The target is the phage gp6-like head-tail connector protein from Limosilactobacillus.

Target sequence: MIDTQSMLDELCLDATDETTQLITDLLSQSESIIRDSVDKTKSIASYEQDPIFIRAAKTLCTQLYYDRTLTGGMSLGLQMMINHLKGEVGADGYKPNSTV

Starting nanobody, numbered sequentially along the chain: QVQLVESGGALVQPGGSLRLSCAASGFTLSTSLMRWYRQAPGKEREWVAGILGGGSYTSYEDSVEGRFTISRDDARNTVYLQMNSLKPEDTAVYYCTKLGFGRGGGGLFDYWGQGTQVTVSS

Predicted complex (target, then binder):
């Protein structure tokens, strides 16, 4: 489970009711976006065992903090982490029949 | 399977209003980044508005800010674009999109609806 205080520390934000609620929401949204992009049939808790997923979720949370609707798009580094996670799903014998 | 179906496009007079709807299926709307784009004849698609998280995180292209409002109804799995003070320059096909990822490590990829035509003409 990604700790909201850890993310506040990464963004150099003081913990207030407002910042805590914001970062908790952005982290939850970030985890869901990444899971749904990789394999939405797996739980968030399953993904949280993978350090690449944790780093990707924190990275997306940072981008959303500065650009709430990603008008500038996702960074290349984030896209590469997501692609890595997709390869890990395939390597574990999961075979998505997807045209995505 | 992700599906997005836009509706509500019409012919309206300058200064008029329209509300576009985007019926979504195949994914959880409340945890998705949703956007509206538009494409005028002979022009490239342009981003119009975006919404993330329960409707508290919205942004707009400069020319529509203050006139357009993006919103969503998670119970109906539908995204809306309320367009007020419409101008002839707003004439375009409007598309609802859902954030996705590029194949093979490429750029951003959105799932797109079929579009709905908005025409602003006297």
């Amino acid at each position: 489970m990604i700790d909201t205080q850890s993310m506040l520390d990464e963004l150099c934000l003081d913990a207030t009711d407002e910042t805590t609620q914001l970062i908790t929401d952005l982290l939850s949204q970030s985890e869901s976006i990444i899971r749904d992009s990789v394999d939405k049939t797996k739980s968030i808790a399953s993904y949280e065992q993978d350090p690449i997923f944790i780093r990707a979720a924190k990275t997306l949370c940072t981008q959303l903090y500065y650009d709430r609707t990603l008008t500038g798009g996702m960074s290349l580094g984030l896209q590469m982490m997501i692609n890595h996670l997709k390869g890990e799903v395939g390597a574990d014998g999961y075979k998505p029949n997807s045209t995505v | 399977q992700v599906q997005l179906v836009e509706s509500g496009g019409a012919l309206v007079q300058p200064g008029g209003s329209l509300r576009l709807s985007c019926a979504a299926s195949g994914f959880t709307l409340s945890t998705s980044l949703m956007r509206w784009y538009r494409q005028a004849p002979g022009k490239e698609r342009e981003w119009v508005a975006g919404i993330l998280g329960g409707g508290s995180y919205t942004s707009y292209e400069d020319s529509v800010e203050g006139r357009f409002t993006i919103s969503r109804d998670d119970a109906r799995n539908t995204v809306y674009l309320q367009m007020n003070s419409l101008k002839p320059e707003d004439t375009a096909v409007y598309y609802c999109t859902k954030l996705g990822f590029g194949r093979g490590g490429g750029g951003l990829f959105d799932y797109w609806g079929q579009g709905t035509q908005v025409t602003v003409s006297s």

All structures and changes in binding here are computed predictions, not measurements.

Q: Is the nanobody's Leu52Asp mutant predicted to lose grip on the target?

A: Yes, its predicted grip loosens, so the starting design remains the baseline. Leu52, in the binder's CDR2 loop, rests against target Leu64, and with aspartate there is no reliable model of the complex. A charged group is probably a poor neighbour for that hydrophobic side chain.

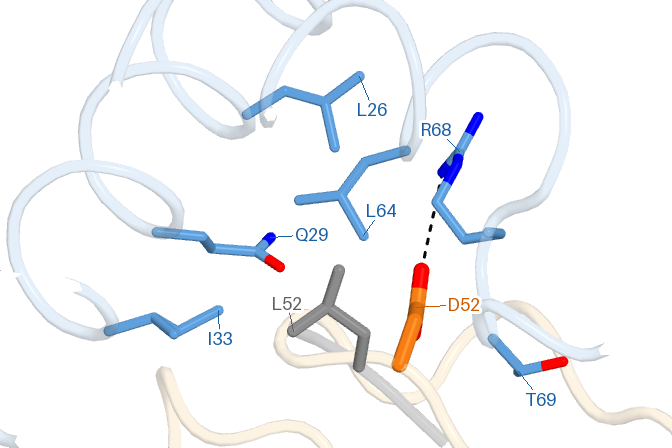
Leu52Asp, with the old side chain in gray, the new one in orange, and target residues including Gln29, Leu64 and Arg68 in blue. Throughout, dashed lines are the polar contacts of just the one model drawn; the description keeps to bonds found in a majority of the models.

Q: Does Tyr57Trp, also in CDR2, make for a weaker predicted binder?

A: Yes, it is predicted to be weaker, and Tyr57 stays. The tyrosine lies against target Leu22, Asp25 and Arg68 and hydrogen-bonds to Asp25. The mutant finds no convincing placement, perhaps because tryptophan is bulkier and cannot put a donor where the hydroxyl sits.

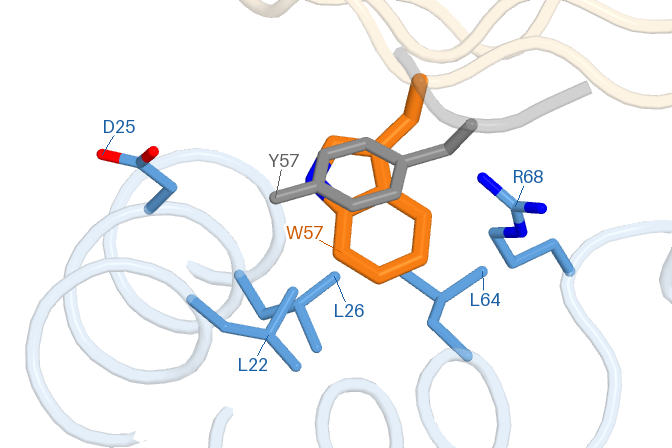
Tyr57Trp beside target Leu22, Asp25, Leu26, Leu64 and Arg68.

Q: Is Tyr57Leu an upgrade over the baseline for predicted binding?

A: No, it's a predicted downgrade and is dropped. How this mutant sits on the target is uncertain. Leucine is hydrophobic, but it likely lacks both the reach to span target Leu22 and Arg68 and any means of bonding to Asp25.

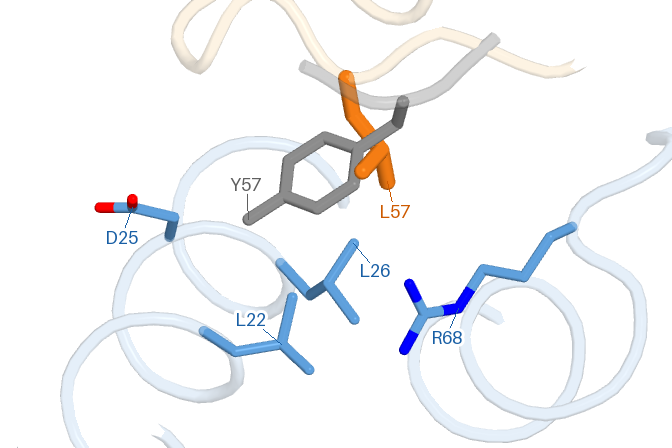
Tyr57Leu with target Leu22, Asp25, Leu26 and Arg68.

Q: Would the CDR2 substitution Gly54Ile be expected to loosen the binder's grip?

A: No, its predicted grip tightens greatly, and this mutant becomes the baseline. Gly54 has no lasting contact with the target. Isoleucine settles against Asp25, Ser28 and Gln29 on a target helix, and its backbone hydrogen-bonds to Gln29. The branched side chain seems to fill unused space, a reminder that even polar residues offer carbon surfaces to lean on.

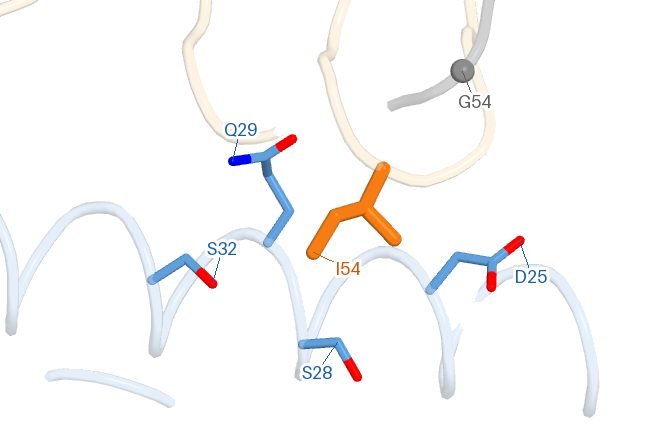
Gly54Ile with target Asp25, Ser28, Gln29 and Ser32, the old binder overlaid on the new pose.

Q: Does Tyr57Phe weaken modelled binding?

A: Yes, modelled binding is far weaker, so the baseline stands. Phenylalanine still meets target Leu22 and Arg68 and picks up Leu26, but loses the packing and hydrogen bond with Asp25. Since only a hydroxyl is removed, that link to Asp25 looks like a large part of tyrosine's value.

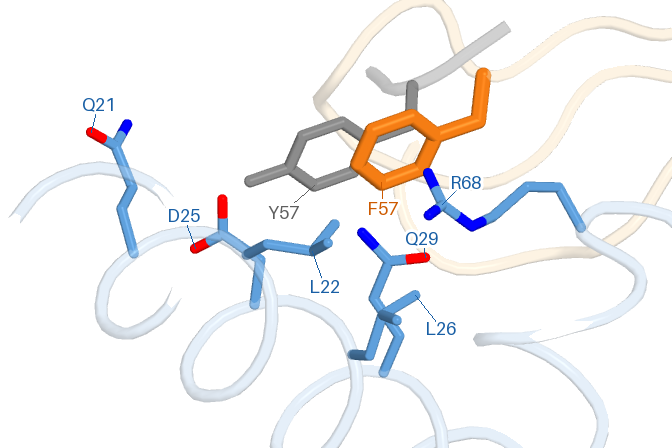
Tyr57Phe among target residues including Leu22, Asp25, Leu26 and Arg68.

Q: Is Gly107Ser, in CDR3, a predicted upgrade?

A: No, it's a sideways move in the predictions and is not kept. Gly107 only grazes target Gln79, and serine makes no persistent contact, so its hydroxyl apparently has nothing useful to do.

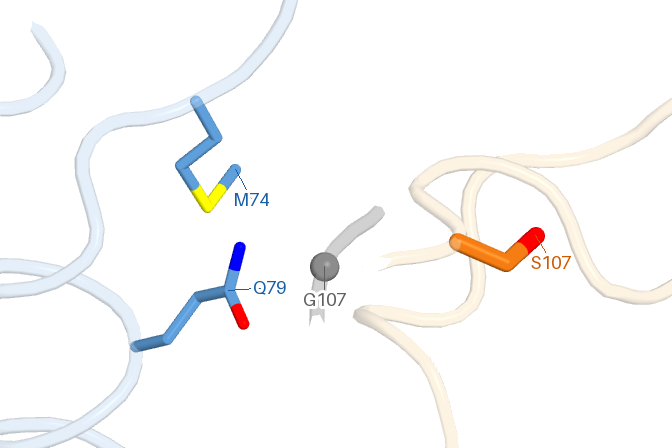
Gly107Ser with target Met74 and Gln79.

Q: If the Tyr57Val mutant were made, would we expect it to lose grip?

A: Yes, its predicted grip loosens sharply, and tyrosine stays. Valine touches target Arg68 but gives up Leu22 and Asp25, presumably because it is short and its side chain cannot hydrogen-bond. Elsewhere, binder Thr31 gains contact with target Ser32, while binder Leu99 loses target Ile33.

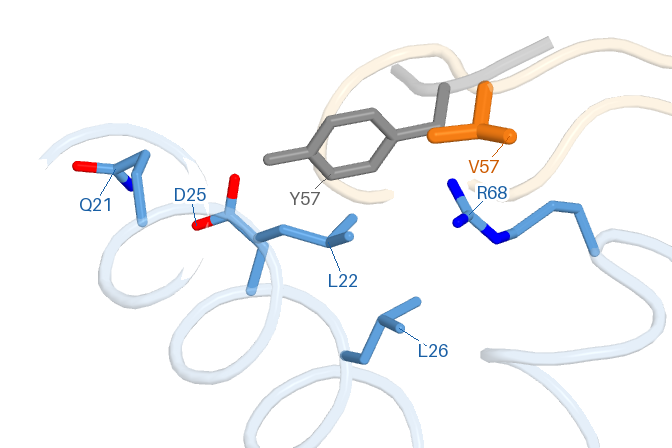
Tyr57Val with target Gln21, Leu22, Asp25, Leu26 and Arg68.

Q: Does Arg35Glu, in CDR1, make the nanobody a weaker predicted binder?

A: Yes, it is predicted to be much weaker and is discarded. Arg35 hydrogen-bonds to the backbone of Thr69 and Leu70 in a target loop, whereas the mutant yields no trustworthy bound structure. Glutamate reverses the charge and replaces a donor with an acceptor, which probably suits backbone carbonyls poorly.

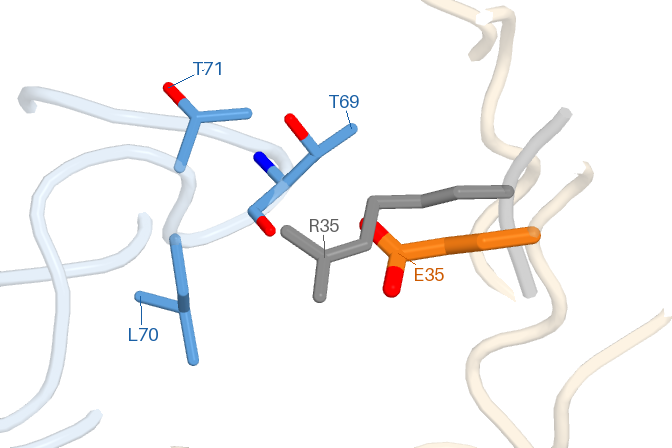
Arg35Glu beside target Thr69, Leu70 and Thr71.

Q: Is Gly53Asn an upgrade in computed binding?

A: No, it's a computed downgrade, so Gly53 remains. This CDR2 glycine hydrogen-bonds through its backbone to target Gln29, which asparagine merely brushes. A side chain here may crowd the site or bend the loop away from that bond.

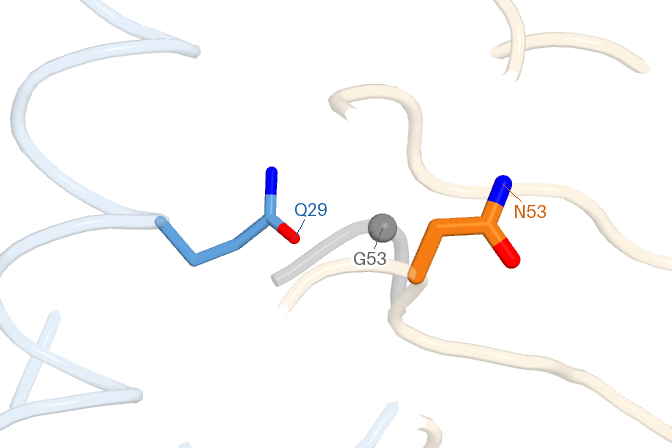
Gly53Asn next to target Gln29.

Q: Would Arg35Phe cost the binder some of its predicted grip?

A: Yes, the predicted grip is far looser, and Arg35 is retained. With phenylalanine, no dependable binding arrangement emerges. The ring supplies bulk but cannot reproduce arginine's hydrogen bonds to target Thr69 and Leu70, suggesting that size alone is not enough.

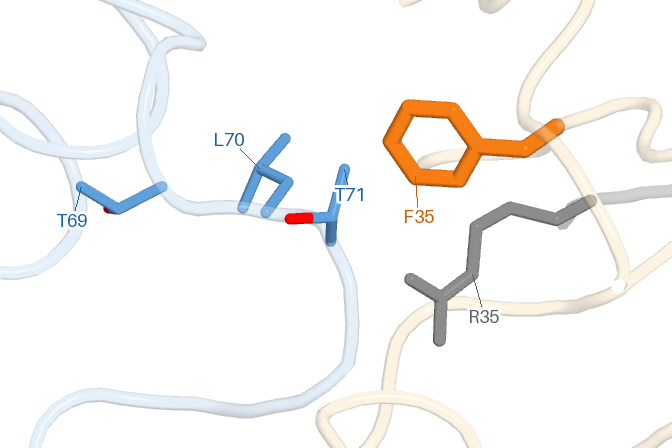
Arg35Phe with target Thr69, Leu70 and Thr71.

Q: Is Ile51Gln, in CDR2, expected to make a weaker binder?

A: No, a stronger one is predicted, and it becomes the baseline. Both isoleucine and glutamine only skim target Thr69, so local contacts don't explain the gain. A salt bridge appears between binder Lys98 and target Asp36, which could reflect an indirect adjustment of the interface.

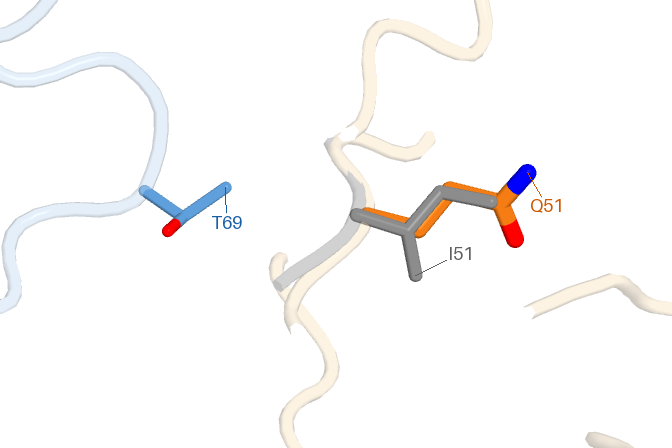
Ile51Gln near target Thr69.

Q: Does Gly102Asn, in CDR3, upgrade predicted binding?

A: No, it's a predicted sideways move, and Gly102 stays. Either residue hydrogen-bonds to target Lys86 through its own backbone, so the side chain may matter little. The salt bridge from binder Lys98 to target Asp36 disappears at no evident cost, which cautions against crediting it for the previous gain.

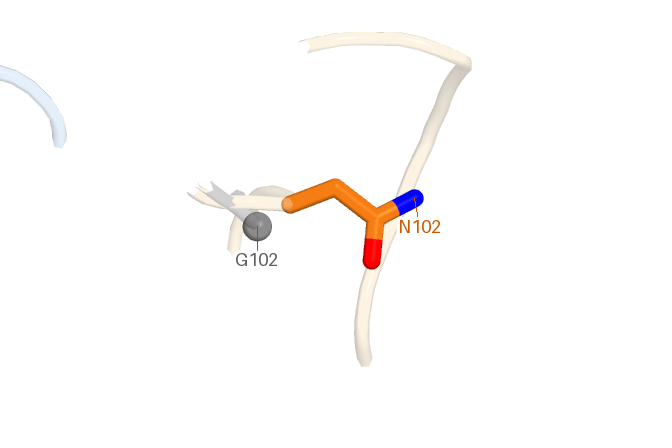
Gly102Asn, with no target residue close enough to be drawn.

Q: Would the Leu99Phe mutant lose grip in the modelled complex?

A: No, its modelled grip tightens, making it the new baseline. Leu99, in CDR3, contacts target Ile33, and phenylalanine keeps that contact while reaching Leu70 and Met74. The larger ring plausibly fills this hydrophobic patch more completely. Other contacts appear too: binder Leu52 meets target Leu64, and binder Phe101 gains packing with target Leu78 and a backbone hydrogen bond to target Ser37.

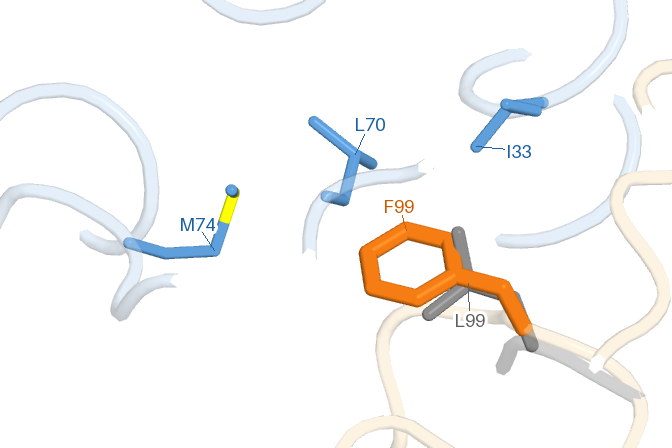
Leu99Phe with target Ile33, Leu70 and Met74.

Q: Does Arg103Trp, also in CDR3, weaken predicted binding?

A: No, predicted binding is essentially unchanged, and the baseline keeps Arg103. Arginine scarcely reaches target Lys86, while tryptophan lies against it. Covering a flexible lysine may simply be worth little.

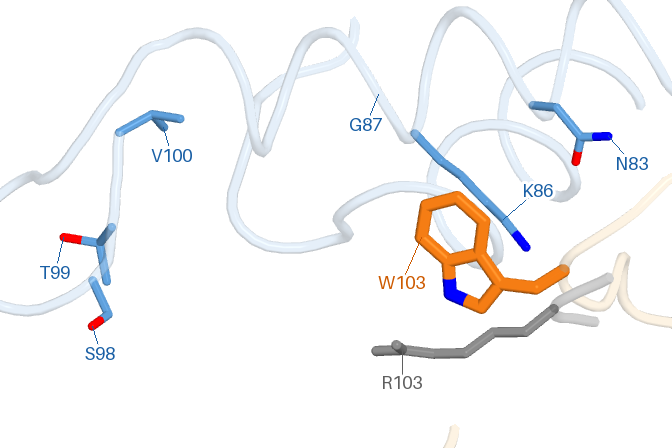
Arg103Trp with target residues including Asn83, Lys86 and Gly87.

Q: Is Arg35Asn a predicted upgrade over the baseline?

A: No, it's a predicted downgrade and is set aside. Asparagine keeps the hydrogen bond to the backbone of target Thr69 but loses the one to Leu70. Binder Tyr57 also loses contact with target Arg68, and binder Ser59 its hydrogen bond to target Thr69. A shorter, neutral donor seems to do only part of arginine's job.

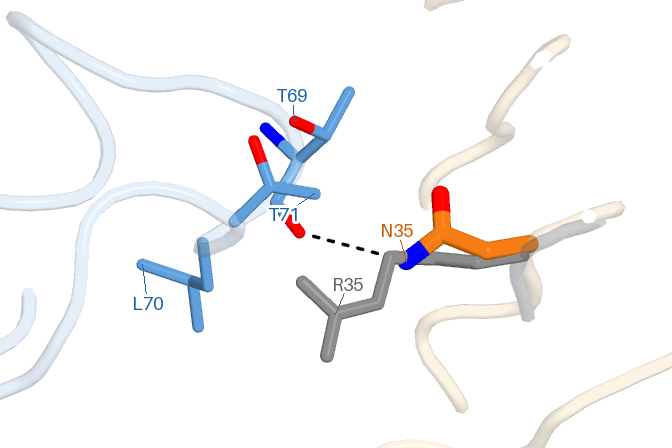
Arg35Asn alongside target Thr69, Leu70 and Thr71.

Q: Would Phe109Tyr, in CDR3, be expected to loosen the grip?

A: No, the predicted grip stays about the same, and Phe109 remains. Neither ring engages the target consistently, which may be why the hydroxyl makes little difference. Binder Phe99 loses its contact with target Met74 without a clear penalty.

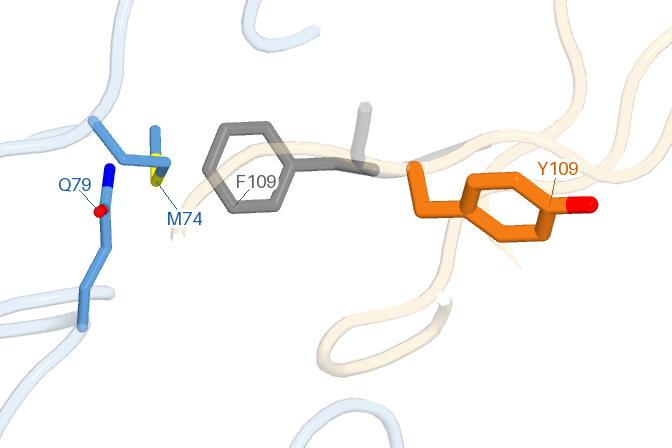
Phe109Tyr with target Met74 and Gln79.

The best design overall is Ile51Gln/Gly54Ile/Leu99Phe. It is predicted to bind far better than the starting nanobody, and its interface is modelled with confidence.

Final sequence: QVQLVESGGALVQPGGSLRLSCAASGFTLSTSLMRWYRQAPGKEREWVAGQLGIGSYTSYEDSVEGRFTISRDDARNTVYLQMNSLKPEDTAVYYCTKFGFGRGGGGLFDYWGQGTQVTVSS

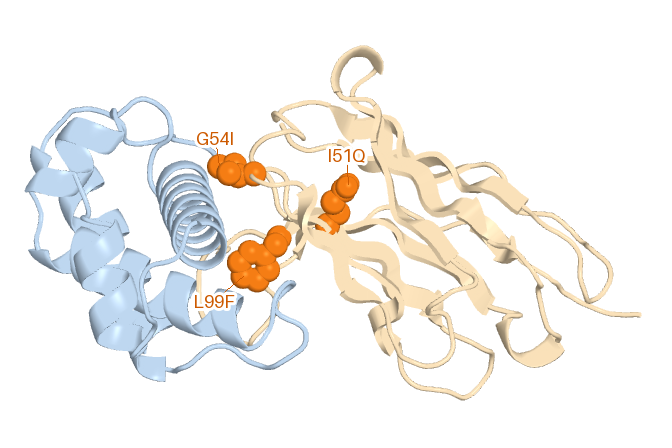
The final complex, with the target in pale blue, the binder in pale orange and the Ile51Gln/Gly54Ile/Leu99Phe side chains as orange spheres.

Against this target's helices, the predictions favor well-fitted hydrophobic side chains. Binder Ile54, the largest single gain, covers target Asp25, Ser28 and Gln29, while binder Leu52 meets target Leu64. In CDR3, the aromatic Phe99 and Phe101 share a largely nonpolar target surface that includes Ile33, Leu60, Leu70, Met74, Leu78 and Ile82.

They also favor precisely placed hydrogen bonds. Binder position 35 does best with arginine's long donor side chain reaching the backbone of target Thr69 and Leu70, and position 57 with tyrosine's ring and its hydroxyl for target Asp25. Binder Leu33, Trp47 and Ser59 line the target loop from Thr69 to Thr71, though these, like Phe101, are untested by substitution. Glutamine is preferred to isoleucine at binder position 51, for unclear reasons.

The predictions argue against aspartate at binder position 52, asparagine in place of Gly53, and every replacement tried for Arg35 or Tyr57, even one as conservative as Tyr57Phe. The substitutions tried at 102, 103, 107 and 109 make little difference. What this target appears to reward is filling open space beside existing contacts while leaving the binder's anchoring hydrogen bonds intact.